The binder in this study covered a patch of short strands and connecting loops on a calcium-binding protein from the Nostocaceae, a surface mixing small polar, charged and hydrophobic side chains. The binder was a 126-residue nanobody, numbered sequentially along its chain rather than by an antibody scheme. Every structure and binding outcome here was predicted by computer, and none was measured in an assay.

Target sequence: MGDDTLNGGAGDDTLSVSAYSNSLVDGGTGNDDLSVYSGYTQVGIVTTLDSTTTNGTITSGNYQISFQNIERLEITGTFNSDSLLGGNGNDSLNGYGGGDTIKGGAGDDTLSVEFSEYSNDNLLIGGDGNDVLTGDSINSISVDTFAYNNYTEGVDTINKFDSSQDLIQVSANGFGGGLIAGSLSQSQFVLGTAATTSDQRFVYDNTTGALYFDLDGSGSGFTQRQLATITGGVSLSASNFTIV

Starting nanobody: QVQLVESGGGLVQAGGSLRLSCAVSGRTVHSLYTGWFRQAPGKEREFVAGIDLFGEKTYVADSAKGRFTISRDNAKNSVYLQMDSLKPEDTALYYCAASRAYSEDILYSEEDYDYWGQGTQVTVSS

Folding the sequences together gives this model.
Amino acid sequence: MGDDTLNGGAGDDTLSVSAYSNSLVDGGTGNDDLSVYSGYTQVGIVTTLDSTTTNGTITSGNYQISFQNIERLEITGTFNSDSLLGGNGNDSLNGYGGGDTIKGGAGDDTLSVEFSEYSNDNLLIGGDGNDVLTGDSINSISVDTFAYNNYTEGVDTINKFDSSQDLIQVSANGFGGGLIAGSLSQSQFVLGTAATTSDQRFVYDNTTGALYFDLDGSGSGFTQRQLATITGGVSLSASNFTIV
Amino acid sequence: QVQLVESGGGLVQAGGSLRLSCAVSGRTVHSLYTGWFRQAPGKEREFVAGIDLFGEKTYVADSAKGRFTISRDNAKNSVYLQMDSLKPEDTALYYCAASRAYSEDILYSEEDYDYWGQGTQVTVSS
Repeated sequence: MGDDTLNGGAGDDTLSVSAYSNSLVDGGTGNDDLSVYSGYTQVGIVTTLDSTTTNGTITSGNYQISFQNIERLEITGTFNSDSLLGGNGNDSLNGYGGGDTIKGGAGDDTLSVEFSEYSNDNLLIGGDGNDVLTGDSINSISVDTFAYNNYTEGVDTINKFDSSQDLIQVSANGFGGGLIAGSLSQSQFVLGTAATTSDQRFVYDNTTGALYFDLDGSGSGFTQRQLATITGGVSLSASNFTIV
Repeated sequence: QVQLVESGGGLVQAGGSLRLSCAVSGRTVHSLYTGWFRQAPGKEREFVAGIDLFGEKTYVADSAKGRFTISRDNAKNSVYLQMDSLKPEDTALYYCAASRAYSEDILYSEEDYDYWGQGTQVTVSS
């Protein structure tokens, strides 16, 4: 497809463009979706957003899509390293192959890196809201990292977590509880439904896949908060955590 | 996988300018926290400037504020440090660093960075 100028006008619109274009997109009024497809590129795509999260750019090499008044993004990435950023809508961001970094932003987002045969290490950041994060763990040597800034970002669903290599990354500053950058101590992790010592900070229920954070462990001052449900019967341990 | 190669160092007179470049391979520069550190002789390596994951915020250490600017070039997959009004105190080995870690705060500590370049020497003569 060539370079396009797309205007949605009034009402809720769905607009679609190629990442290999110098297109201008204006969703207009209403709740507007922008769908960007890129497939077989030799150069990854990069998204930017302004402070309103409804305006931004999508670039690939020398191509640039400029958009405004877009409330929801649907982005299909490339076989190369992509940088995908969603706004406040319920965005759909698929990095495909390569080593991708994907941030959903606010809203209930869907983030995926499911194209396993060509994946490198990926970083998935759900952000606020109840997000669905799908890794690329099938017979892959890549490490997928699911990152959290704090324990108040909603409750995510994590699919295809590979316990032999994938990581849950948490912020020491954002989580507190005496977490120290580096590896999570075995004394700070427990399998079960609740902490049984004052040192434990992460509780994983391996029958449901529920992962909780408990600021004071077995103390009574904090009600544990669920971060995520990890699907597929995954065996999680302290070695699956990295603290930054 | 991720590799960082610095260039652009050299000898410059006080008050002069240099632009350091860091070529990134293995990952798009906009999917990495990137920063510059420096190490003067006999001192510990210290943070100089950083740009967050997605390029939403940039930070410059107080000692360089108003004189140094960090930026990225998506087409060249590179990070730059523009250094203006250089002083003899800026003499150091400058390192490009990158992290895949996510944080809403700028990463100031060496431990936060996974990938390091070999460094480029900047010498500011009086």

Each round altered the baseline, meaning the best design up to that point, and was compared with it.

## Round 1: D105R

In CDR3, D105R reversed the charge of a residue that hydrogen-bonded to target N173. Following this substitution, the binder was predicted to bind less tightly. No reliable pose emerged, but the long, positive arginine probably could not reproduce the short aspartate's hydrogen bond. The baseline stood.

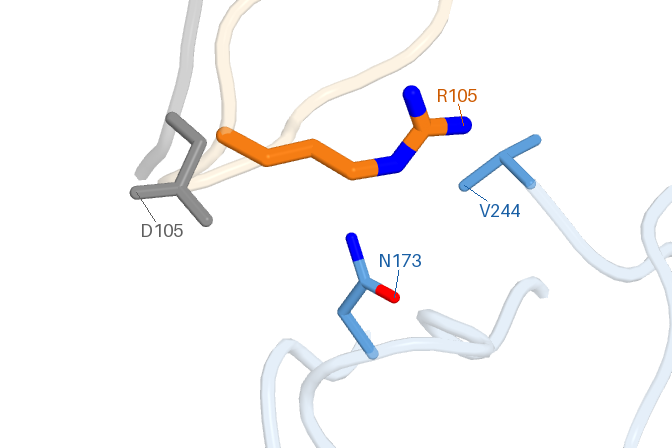
D105R near target N173 and V244, with the old side chain gray, the new one orange and target residues blue. Here and below, any dashes link polar atoms that lie close in one sampled model; the text counts only contacts that most of the models share.

## Round 2: F54L and Y102N

F54L replaced a CDR2 ring resting on target L85, T101 and K103, while Y102N replaced a CDR3 ring lying against target K103, I125, A147 and N149. Predicted affinity turned out far lower, and the pair was dropped. The model could not place the variant with confidence. Losing two aromatic rings plausibly removed much of the packing, though their shares could not be separated.

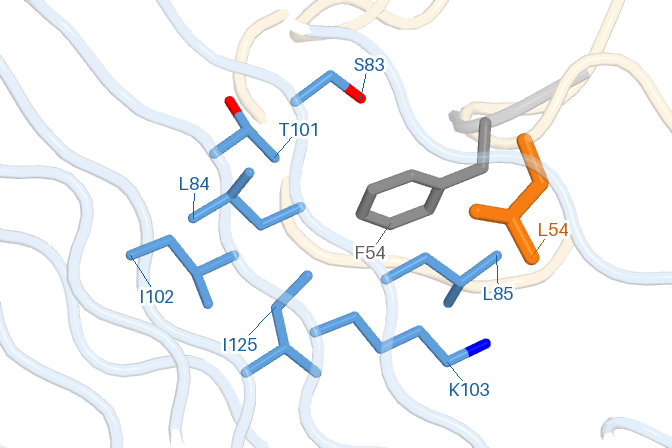
F54L, laid onto the baseline's pose, near target L85, T101, K103 and I125.

## Round 3: S31W and S103M

S31W enlarged a CDR1 serine that touched target T101 and hydrogen-bonded to it through the backbone. S103M lengthened a CDR3 serine that only grazed target N149. Checked in silico, the pair looked like a large downgrade and was discarded. The pose was uncertain. Tryptophan may have been too bulky so close to the target, but methionine could also have contributed.

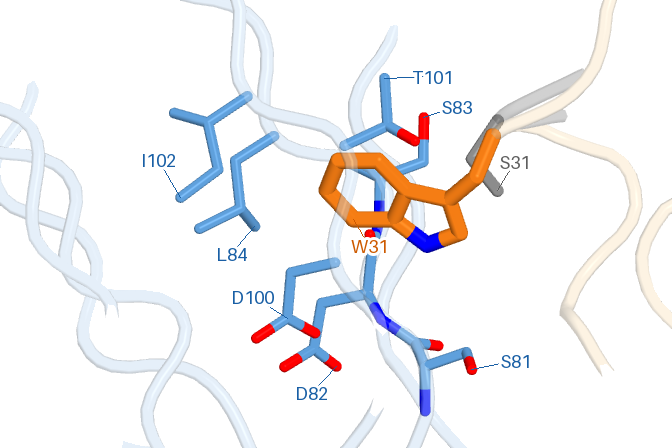
S31W, laid onto the baseline's pose, near target S83, D100 and T101.

## Round 4: T28Y and R100P

T28Y altered a CDR1 threonine nestled against target S81, and R100P removed a CDR3 arginine that packed against target D121 and formed a salt bridge with it. The variant was predicted to bind far less tightly and was set aside. It had no dependable pose. Proline cannot form the salt bridge and may have distorted the loop, but this round alone could not apportion the loss.

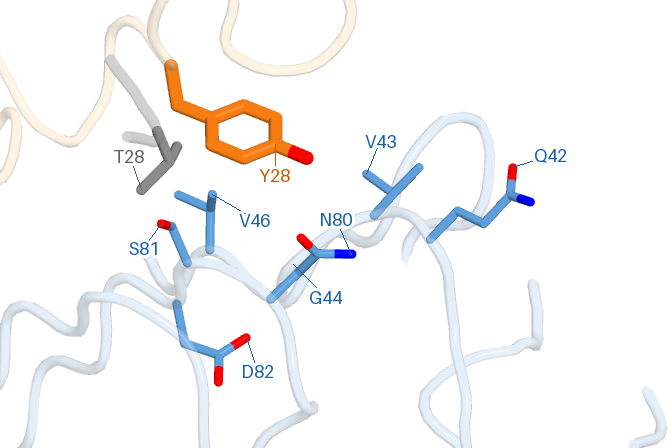
T28Y near target V46, N80, S81 and D82.

## Round 5: F54L and S103G

F54L again removed the ring on target L85, T101 and K103, now alongside S103G at the serine brushing target N149. Computed affinity came out far lower, leaving the baseline in place. No convincing pose was found. Two large losses sharing F54L suggested that leucine covered this patch poorly, although the substitution was never tested alone and glycine may have loosened CDR3.

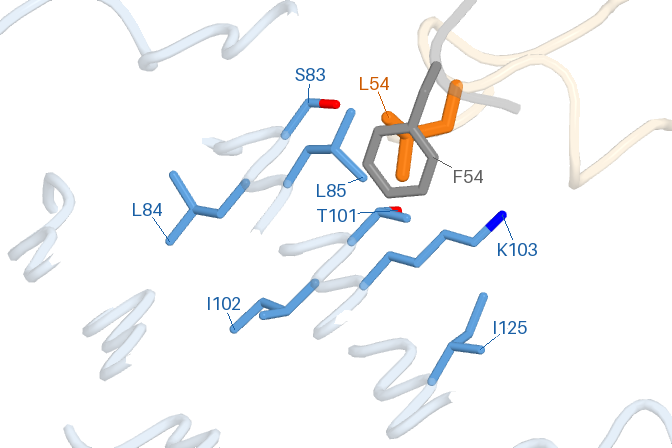
F54L near target L85, T101, K103 and I125.

## Round 6: T28Y

T28Y was next made alone, replacing the threonine against target S81. In silico, it looked like a downgrade and was not kept. The binder's placement was unresolved, but a large ring probably fitted badly against this target loop. The loss was smaller than in round 4, suggesting that R100P had added its own cost.

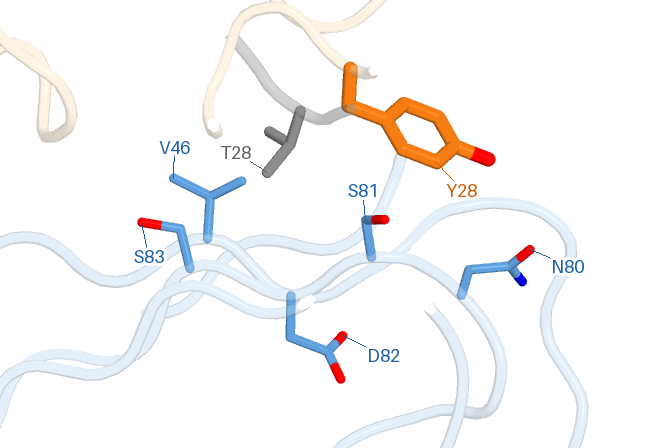
T28Y near target V46, S81, D82 and S83.

## Round 7: G26Q and H30Y

In CDR1, G26Q replaced a glycine that skimmed target S81. H30Y replaced a histidine that leaned on target V46 and made a backbone hydrogen bond to target S83. Following these substitutions, the binder was predicted to bind more tightly, and both entered the baseline.

Y30 lay against target V46, D82 and S83 and hydrogen-bonded to the backbone of target S81, whereas Q26 made no lasting contact. Binder F54 also reached target I125, while binder R27 lost hydrogen bonds to target T101 and D121, and binder R100 lost its packing on D121. Tyrosine's broader ring was the likelier source of the gain, but neither substitution was isolated.

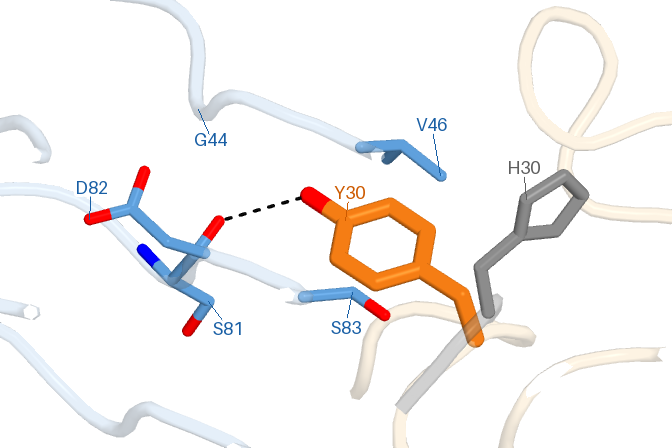
H30Y near target V46, S81, D82 and S83.

## Round 8: Y30R and Y102A

Y30R replaced the new tyrosine on target V46, D82 and S83. Y102A truncated the CDR3 tyrosine, which now sat on target L123, I125 and A147 with a backbone hydrogen bond to target Q169. Predicted affinity turned out far lower, so neither was retained. No trustworthy pose remained. Arginine may have suited the valine poorly, and alanine was probably too small to cover the hydrophobic patch.

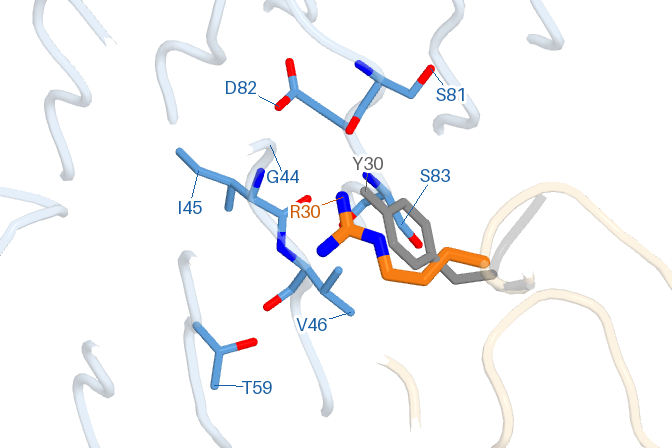
Y30R, laid onto the baseline's pose, near target V46, S81, D82 and S83.

## Round 9: Y102L

Y102L alone exchanged the ring over target L123, I125 and A147 for a branched aliphatic side chain. Checked computationally, it looked like a major downgrade, and tyrosine stayed. The model settled on no clear pose. Since leucine is itself hydrophobic, the patch apparently needed something more, perhaps tyrosine's flat shape, reach or hydroxyl. That reading also fitted the variants carrying asparagine or alanine here.

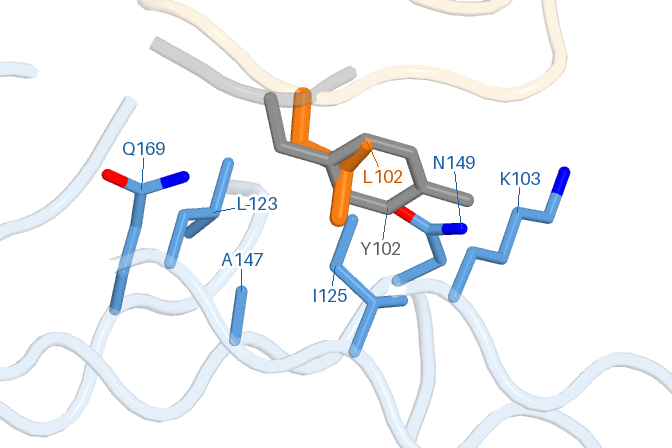
Y102L near target K103, L123, I125, A147 and Q169.

## Round 10: L53N

In CDR2, L53N made a polar residue of a leucine that only lightly touched target T101 and L123. The resulting binder was predicted to bind more tightly and became the baseline. N53 brushed the same residues, while binder Y102 gained a hydrogen bond to target K103. The benefit may have been indirect, since the contacts at position 53 did not explain it.

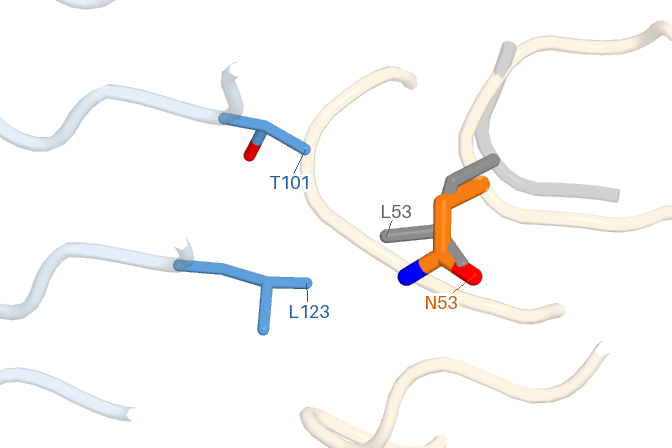
L53N near target T101 and L123.

## Round 11: R100K

R100K swapped the arginine salt-bridged to target D121 for another positive residue. Predicted affinity was essentially unchanged, and arginine was kept. K100 only grazed target D121 and L123, so the salt bridge itself seemed dispensable. A long, positive side chain near the aspartate may have been enough.

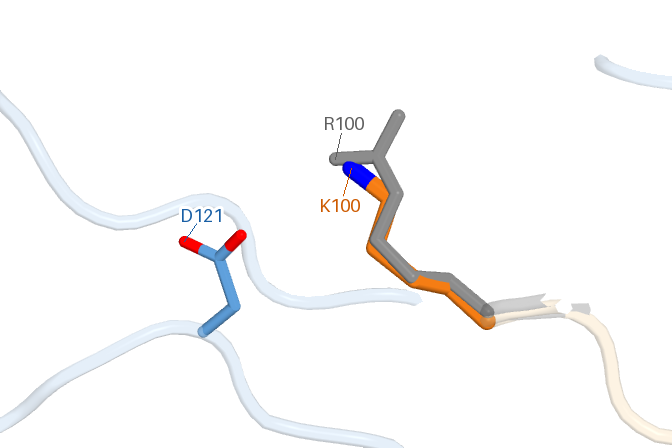
R100K near target D121.

## Round 12: E56T

E56T shortened a CDR2 glutamate that rested on target L85 and formed a salt bridge with target K103. In the model, this looked like a downgrade, and glutamate remained. T56 had no consistent contact with the target, and binder F54 lost its packing against target I102. Threonine presumably lacked both the reach and the charge to engage the lysine.

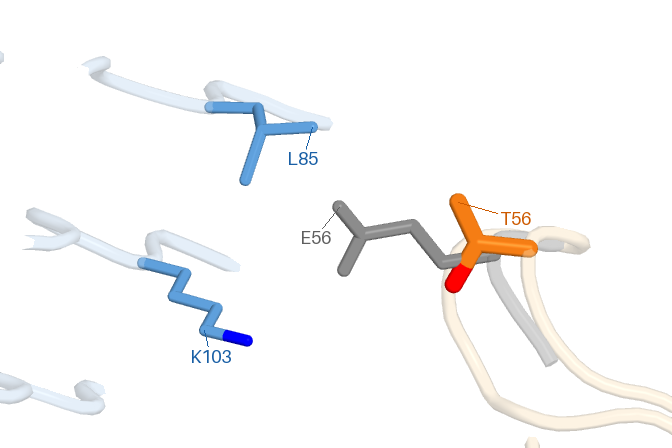
E56T near target L85 and K103.

## Round 13: E104D

In CDR3, E104D trimmed one methylene from a glutamate that touched and hydrogen-bonded to target N149. The variant was predicted to bind about as tightly as the baseline and was not adopted. D104 preserved both interactions, suggesting that either acid could serve. Binder Y102 lost its hydrogen bond to target K103 at no evident cost, which cast doubt on that bond as the explanation for round 10.

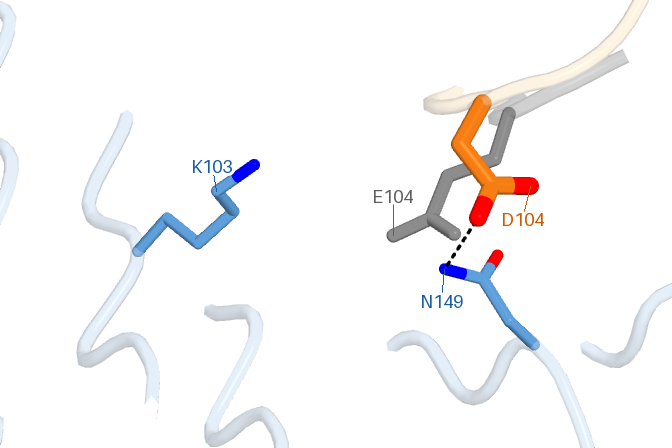
E104D near target K103 and N149.

## Round 14: R100G

R100G removed the side chain that paired with target D121. Modelled affinity turned out lower, so the baseline held. G100 made only a glancing contact with target L123. Unlike lysine, glycine supplied neither charge nor length, and its flexibility may also have unsettled CDR3.

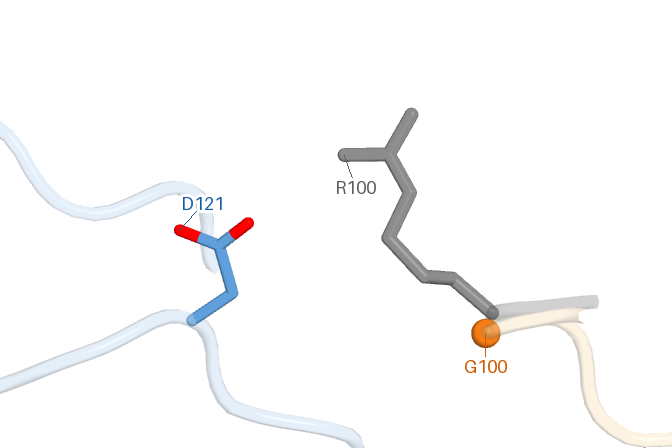
R100G near target D121.

## Round 15: S31G

S31G removed the side chain of a CDR1 serine that by now scarcely touched target T101. Checked in silico, it looked like an upgrade and was carried forward.

G31 lightly touched target S83, T101 and L123, and the pose shifted. Binder R27 gained packing on target G99 and hydrogen bonds to the backbone of target G99 and D100. Binder Y30 gave up its packing on target D82 and S83 and its hydrogen bond to target S81. Glycine probably let the loop reseat, consistent with limited room here when tryptophan was tried.

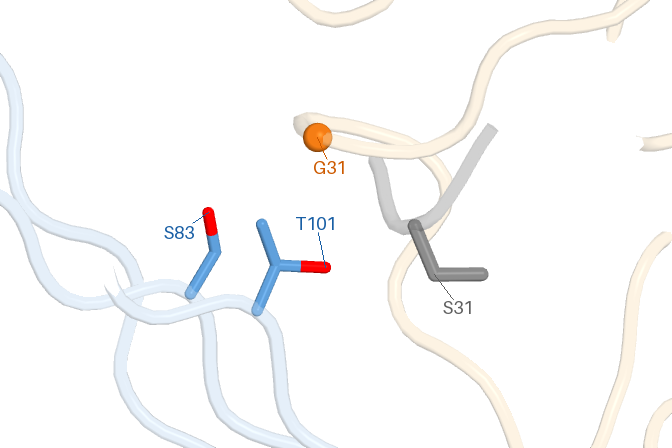
S31G near target S83 and T101.

## The resulting design

The best design carried G26Q, H30Y, S31G and L53N. It was predicted to bind far more tightly than the starting nanobody, with a confidently modelled interface.

Final nanobody: QVQLVESGGGLVQAGGSLRLSCAVSQRTVYGLYTGWFRQAPGKEREFVAGIDNFGEKTYVADSAKGRFTISRDNAKNSVYLQMDSLKPEDTALYYCAASRAYSEDILYSEEDYDYWGQGTQVTVSS

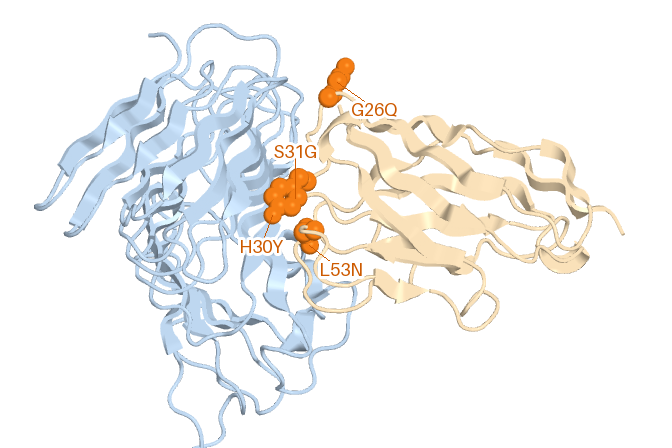
The whole final complex, with the target pale blue, the binder pale orange and side chains that differ from the start as orange spheres.

## What the target wants

The predictions favored aromatic rings over the target's strands: binder Y30 on V46, T48 and L85, binder F54 on L85, T101, K103 and I125, and binder Y102 on L123, I125 and A147. The evidence was cleanest for Y102, where even leucine was a large loss.

Around these rings, the predictions favored a long, positive residue at binder position 100 near target D121, and aspartate over arginine at 105 near target N173. Either acid served at 104. Glutamate was preferred to threonine at 56, although its salt bridge was not among the final model's contacts. Binder R27 hydrogen-bonded along the target backbone at G99, D100 and D121, but was never varied.

Elsewhere in the binder, the predictions favored compact residues: threonine at 28 against target S81, glycine at 31 and asparagine at 53. They argued against adding bulk at 28 and probably 31, shrinking the rings, reversing the charge at 105, or placing glycine or proline at 100.